User: The target is a winged helix-turn-helix domain-containing protein from Enterobacter.

Target sequence: MLNTIAIGTSLTLDVQTRELTWTDTQESVTLPQSAYLCLAALAEAQGEVLSQEQLMEIGWRSAGVEVIDDSVRVMITKLRRAFAQLDLQEAITLIAVTRSGYRLLVREASSELPPPAQDEPAVPDVPPVAAHAPARDCRF

Starting minibinder: QNSLDYEDYLEMLQQPPEFIERVRRKADANIEKYGIEVDEVGYMSILLDFYYYELVEEARRAAQ

Computed backbone of the complex, before any changes:
């Protein structure tokens, strides 16, 4: 089974070697098994949150390995260090969500863009009210 | 919750103030550039990402 998992457009994760590779530079780092399994699951979740309990199941118990809560935090740190080694600051981020777990943010969403900064409502709407100082006839 | 990234955040705070300021500036710029919305815990996660990027950058610079 020659499996590579694509993460966004810039990363691949090799399931046999556990190497995370930045495709532009071909630089790679090898991930510990738990980090590899959890990263693959986070990527498959497409931005949905995986709880700490889910990560424990995915990264450890599925392989018959015992796990404690601190194991997840250590694994997340290892992933962050791997991302830093590959200079992925513009491509991928692991985000903790209060009381929920972690999610993966992969940049270059091809879905509906958040409104460009230009989703200012039509300029004429910007000053819908008096805060606008001047003109008695603001044609905006 | 706080404990998700908190211990690593405390480790970051041991760095010199100048280092921490660079990390904050880069993290804030990234958030603004991509319109990222996170709560306080998520913000700590982004800070931690840029903390590790800064450590790697400094190590590479030292390798001259």

Reply: Every structure and effect on binding here is computed from a prediction of the interface, not measured.

User: The binder's E40, in helix 3, has no steady contact with the target. What does E40P do?

Reply: It comes out behind the starting design in the prediction. P40 makes no steady contact either, so contacts don't explain the result. Proline may disturb the local backbone.

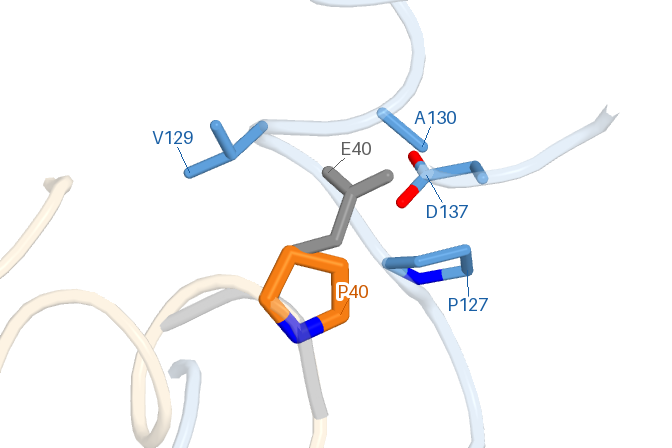
E40P near target P127, V129, A130 and D137, with the old binder laid onto the new pose, the old side chain gray, the new one orange and target residues blue. Throughout, dashed lines are the polar contacts of just the one model drawn; a bond that most other predictions lack is treated as absent in the text.

User: Binder Y52, also in helix 3, rests against target R80 and R81. How about Y52D?

Reply: The prediction puts it behind. D52 forms a salt bridge with target R81, which apparently cannot replace the ring's packing along the arginine side chains.

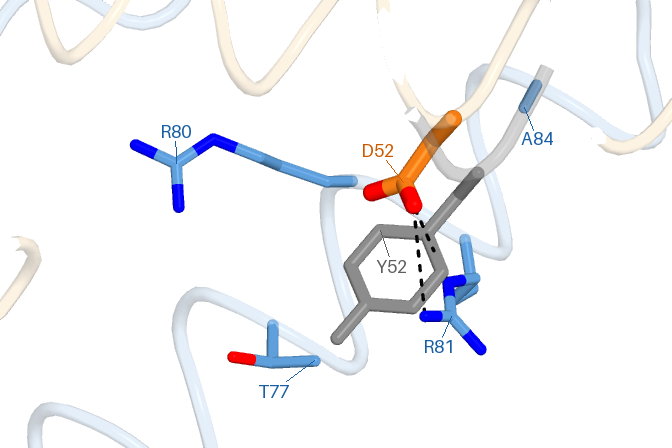
Y52D with target T77, R80, R81 and A84.

User: Binder D49, a turn earlier, forms a salt bridge with target R80. What happens with D49N?

Reply: This variant comes out ahead and becomes the baseline. N49 hydrogen-bonds to target T93 and the backbone of Q89 and I92, while packing against Q89 and T93. A neutral amide can donate hydrogen bonds, so it probably suits these backbone carbonyls better than a carboxylate does.

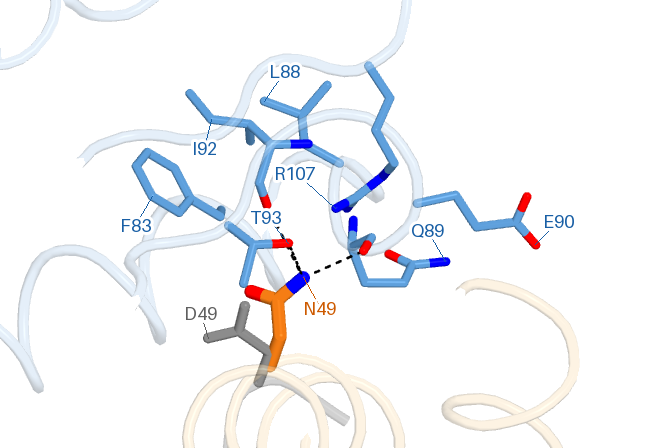
D49N with target Q89, I92, T93 and their neighbors.

User: Binder G42, in helix 3, only grazes target I95 and A96. What about G42F?

Reply: It falls far behind, and the prediction cannot place the binder reliably. The helix probably lies too close to the target strand here to admit a ring.

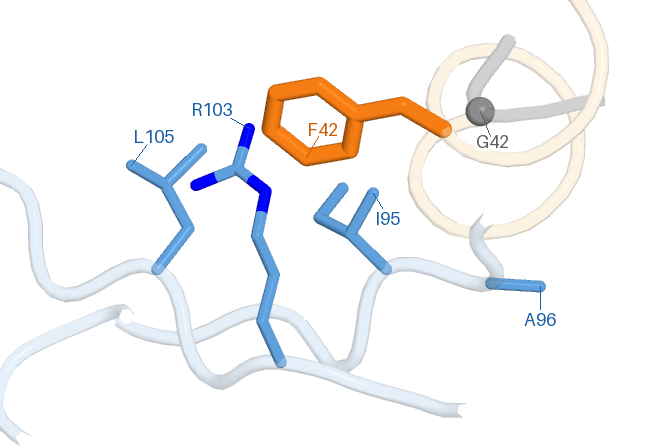
G42F laid onto the earlier pose, with target I95, A96, R103 and L105.

User: Binder loop residue L4 touches target Q52, A96, G101 and Y102. Binder R60, in helix 3, bonds to the target's Q85 backbone and pairs with its D87. How does L4F/R60K fare?

Reply: The pair comes out behind. F4 keeps only target A96, and K60 has no steady partner. Either loss could be responsible, since the mutations arrive together.

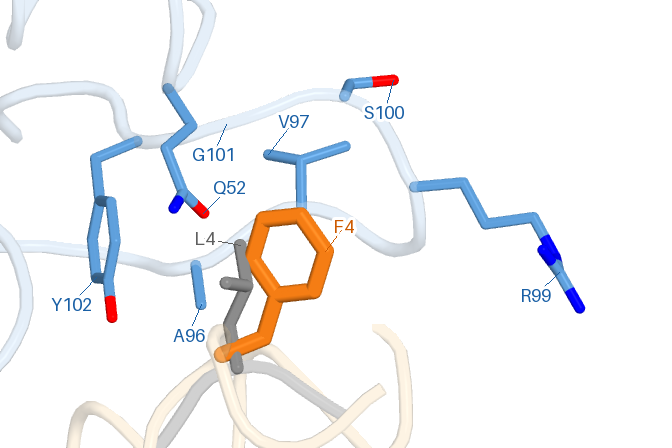
L4F with target Q52, A96, G101 and Y102.

User: Binder S45, in helix 3, sits against target I95 and hydrogen-bonds to the A96 backbone. And S45W?

Reply: That lands far behind, with no dependable bound arrangement predicted. Tryptophan removes the hydroxyl and is likely too bulky for the space against the strand.

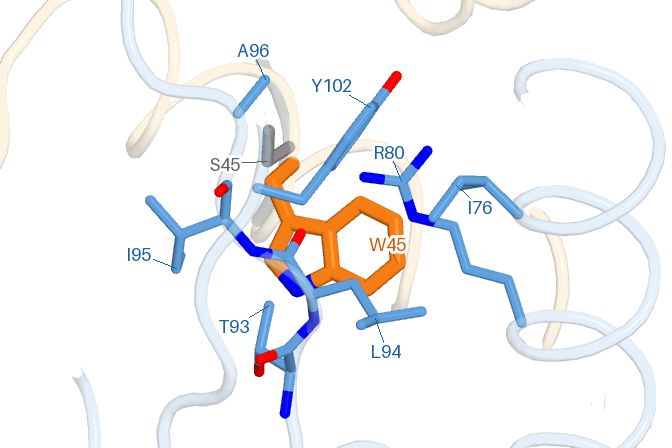
S45W laid onto the earlier pose, with target R80, L94, I95 and A96.

User: L4P/Y52E replaces that same binder leucine and the tyrosine now lying on target T77, R80 and R81. What follows?

Reply: The prediction is about level with the baseline, so neither mutation is kept. The binder shifts, P4 touches target Y102, and E52 packs against target R80 and R81, forming a salt bridge with the latter. Glutamate's length may preserve packing that aspartate loses, though proline could also be offsetting a cost.

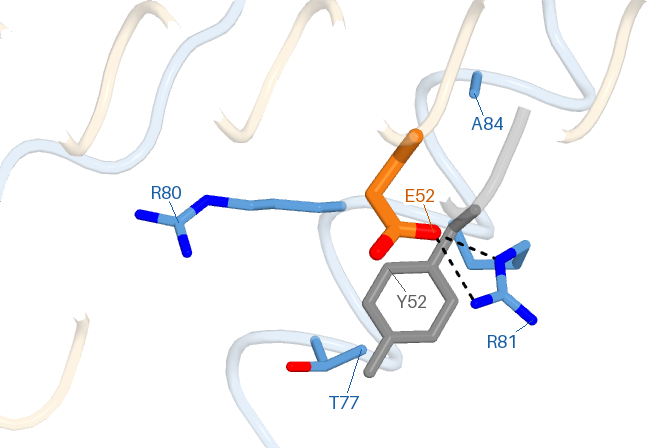
Y52E with target T77, R80, R81 and A84.

User: Binder N30, in helix 2, hydrogen-bonds to target R107 and the E90 backbone. What if it changes along with L4, as L4P/N30H?

Reply: This comes out ahead, and both mutations join D49N in the baseline. P4 rests on target R73, and H30 hydrogen-bonds to target T93. Binder N49 loses its bonds to target Q89 and T93, while binder S45 gains bonds to target R80 and the L94 backbone. Helix 3 may sit better as a result, but neither mutation can take the credit alone.

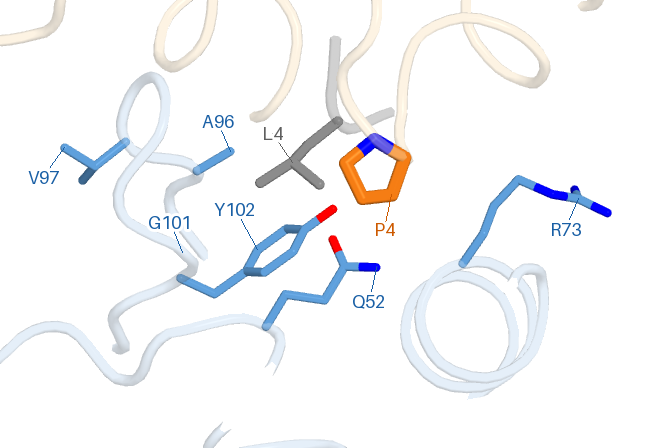
L4P with target Q52, R73, A96 and Y102.

User: Binder R60 still bonds to the target's Q85 backbone. What does R60K do alone?

Reply: It makes little difference to the prediction, and arginine stays. K60 has no lasting contact, so that bond seems dispensable. This points toward L4F as the earlier pair's problem, although the baseline has since changed.

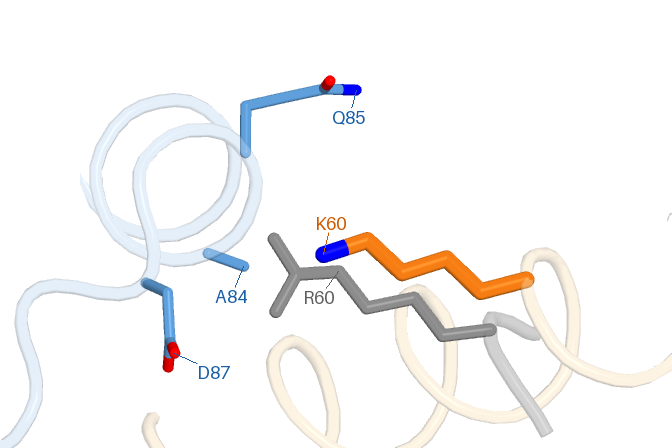
R60K with target A84, Q85 and D87.

User: Binder Y53, in helix 3, nestles among target F83, A84, D87, L88 and Q89, bonding to the Q89 backbone. How about Y53T?

Reply: It comes out roughly even and is not carried forward. T53 hydrogen-bonds to target Q89, binder N49 gains a bond to that residue too, and binder Y34 packs against target E90. These contacts may make up for the missing ring.

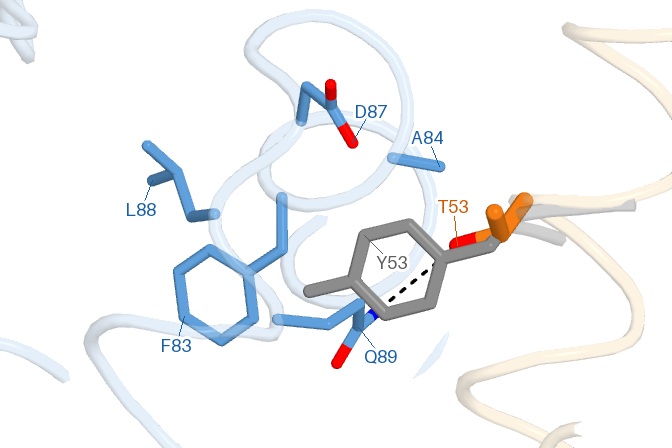
Y53T with target F83, A84, D87, L88 and Q89.

User: Binder P4 touches target R73, and binder Y52 covers target T77, R80 and R81. What comes of P4R/Y52D?

Reply: The prediction places it far behind. Salt bridges form from R4 to target D70 and from D52 to target R80 and R81, but binder D5 loses its own to R80. As with Y52D alone, charge pairing seems a poor trade for the ring, though P4R may share the blame.

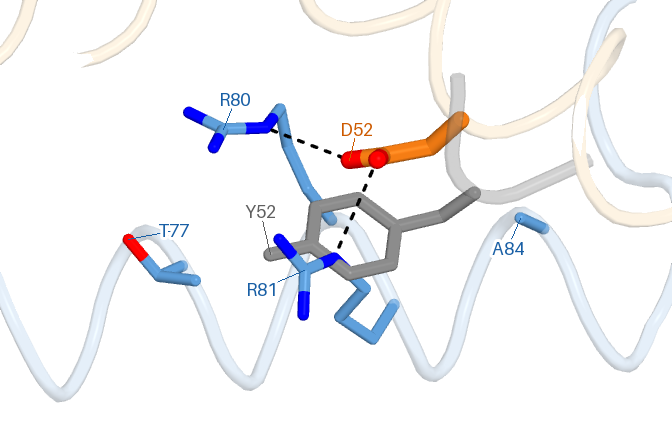
Y52D with target T77, R80, R81 and A84.

User: Binder D8, in helix 1, pairs with target R73 and hydrogen-bonds to T77. What about D8E?

Reply: The two designs are about tied, so aspartate remains. E8 still bonds to target T77, now packs against it, and moves its salt bridge to target R80. It appears to trade one arginine for another at little net gain.

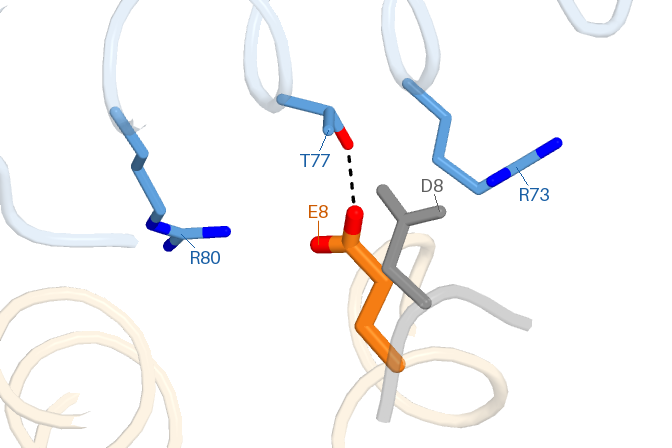
D8E with target R73, T77 and R80.

User: Binder L48, in helix 3, leans on target R80. How does L48I do?

Reply: It comes out ahead in the prediction and enters the baseline. I48 leans on the same arginine, so its contacts offer no clear explanation. Elsewhere, binder E7 no longer sits near target D70, possibly easing repulsion, while binder D5 loses contact with target Y102.

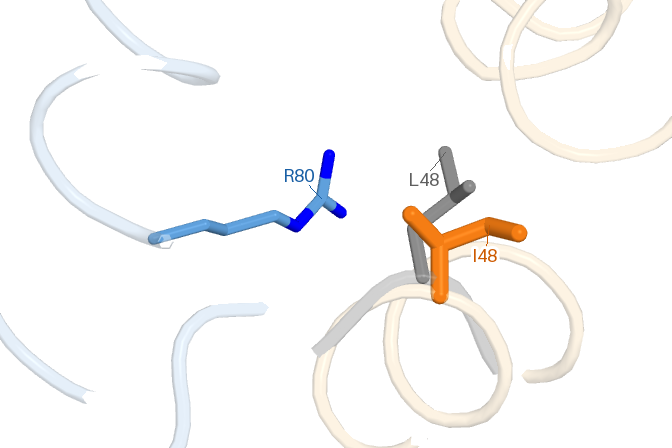
L48I with target R80.

User: Binder D39, in the loop before helix 3, hydrogen-bonds to target T98. What happens with D39W?

Reply: It drops far behind, and no convincing complex is predicted. A short polar side chain probably suits this spot, and aspartate may also stabilize the start of the helix.

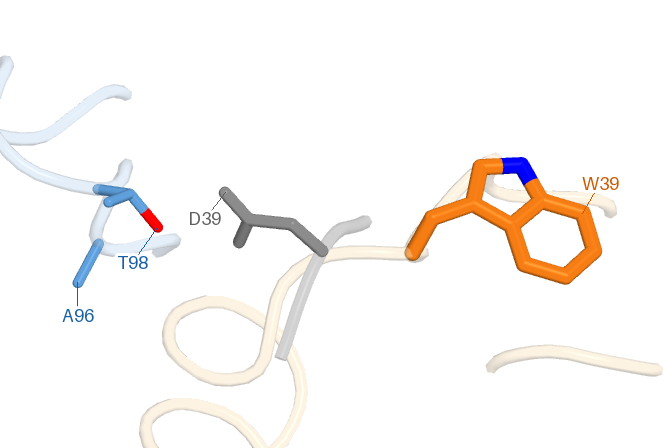
D39W laid onto the earlier pose, with target A96 and T98.

User: Binder H30 hydrogen-bonds to target T93. And H30F?

Reply: This variant comes out behind by a wide margin. F30 packs against target E90, L105 and R107, but its ring cannot make histidine's bond. Binder G42 and S45 also lose bonds to the target strand, suggesting that a polar residue here helps keep helix 3 aligned.

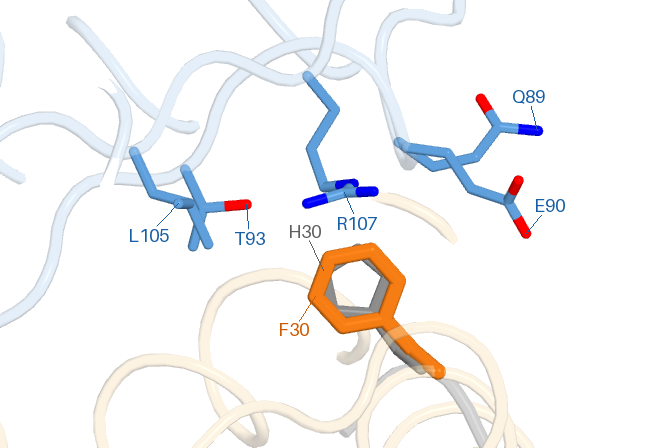
H30F with target E90, T93, L105 and R107.

User: Binder Y53 still lies among target F83, A84 and D87 to Q89. What does Y53G do?

Reply: In the prediction it ends up far behind. G53 only brushes target A84 and Q89, and binder K33 and Y34 lose their polar links to target E90. Since threonine is tolerated, the likely trouble is having no side chain at all, along with glycine's tendency to loosen helices.

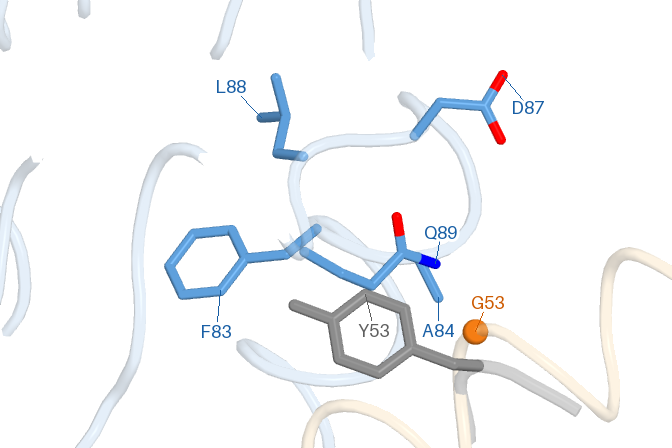
Y53G with target F83, A84, D87, L88 and Q89.

User: Binder N49 now hydrogen-bonds to target R80 and the L94 backbone. How does N49Y fare?

Reply: It comes out far behind, with the binder's placement left uncertain. Tyrosine probably overfills a polar site that accommodates aspartate or asparagine.

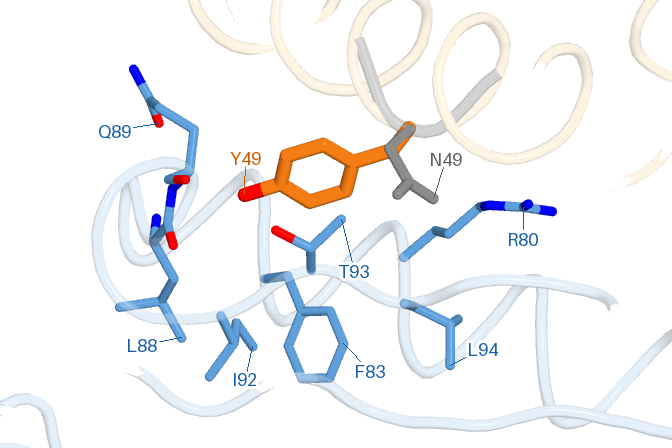
N49Y laid onto the earlier pose, with target R80, F83, Q89 and L94.

User: What about Y52L, where the binder's ring spans target T77, R80 and R81?

Reply: The prediction leaves it far behind the baseline. L52 touches both arginines but misses target T77, and binder H30, G42 and S45 each lose a hydrogen bond. Hydrophobicity alone seems insufficient, and tyrosine's reach and flat face may be what count.

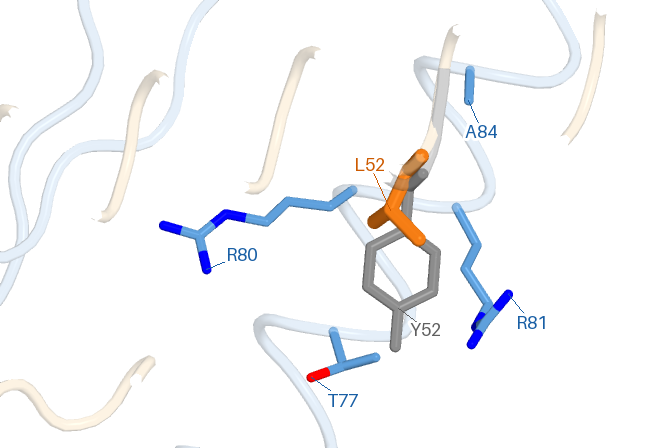
Y52L with target T77, R80, R81 and A84.

User: Binder D5, in the opening loop, forms a salt bridge with target R80. What does D5Q do?

Reply: It comes out behind. Q5 hydrogen-bonds to target R80, and binder D8 picks up a salt bridge to that arginine, but these apparently do not replace the original charge pair.

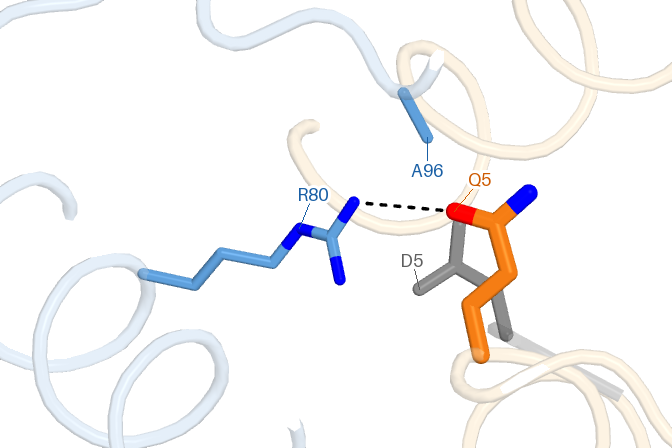
D5Q with target R80 and A96.

User: Which design is best overall?

Reply: The one carrying L4P/N30H/L48I/D49N, which comes out far ahead of the start in the prediction.

Its sequence: QNSPDYEDYLEMLQQPPEFIERVRRKADAHIEKYGIEVDEVGYMSILINFYYYELVEEARRAAQ

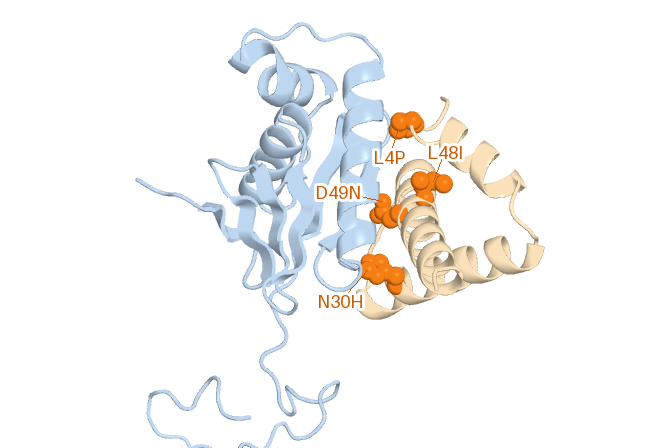
The final complex, with the target pale blue, the binder pale orange and side chains that differ from the start as orange spheres.

User: What does this target want from a binder?

Reply: The predictions favor a helix seated against target R80 and the strand from T93 to A96. On the binder, that means glycine at 42 and small hydrogen-bonding residues at 39, 45 and 49, with asparagine preferred over aspartate at 49. Isoleucine at 48 and tyrosine at 52 pack against target R80, and an acid at binder position 5 pairs with its charge. Binder position 30 appears to favor a polar side chain, though histidine's benefit is seen only together with P4. Position 53 accepts tyrosine or threonine, and 8 and 60 tolerate swaps that keep the charge.

The predictions argue against bulky aromatics at binder positions 39, 42, 45 and 49, phenylalanine at 30, proline at 40, glycine at 53, and aspartate or leucine at 52. An added salt bridge need not improve predicted binding when it costs close packing.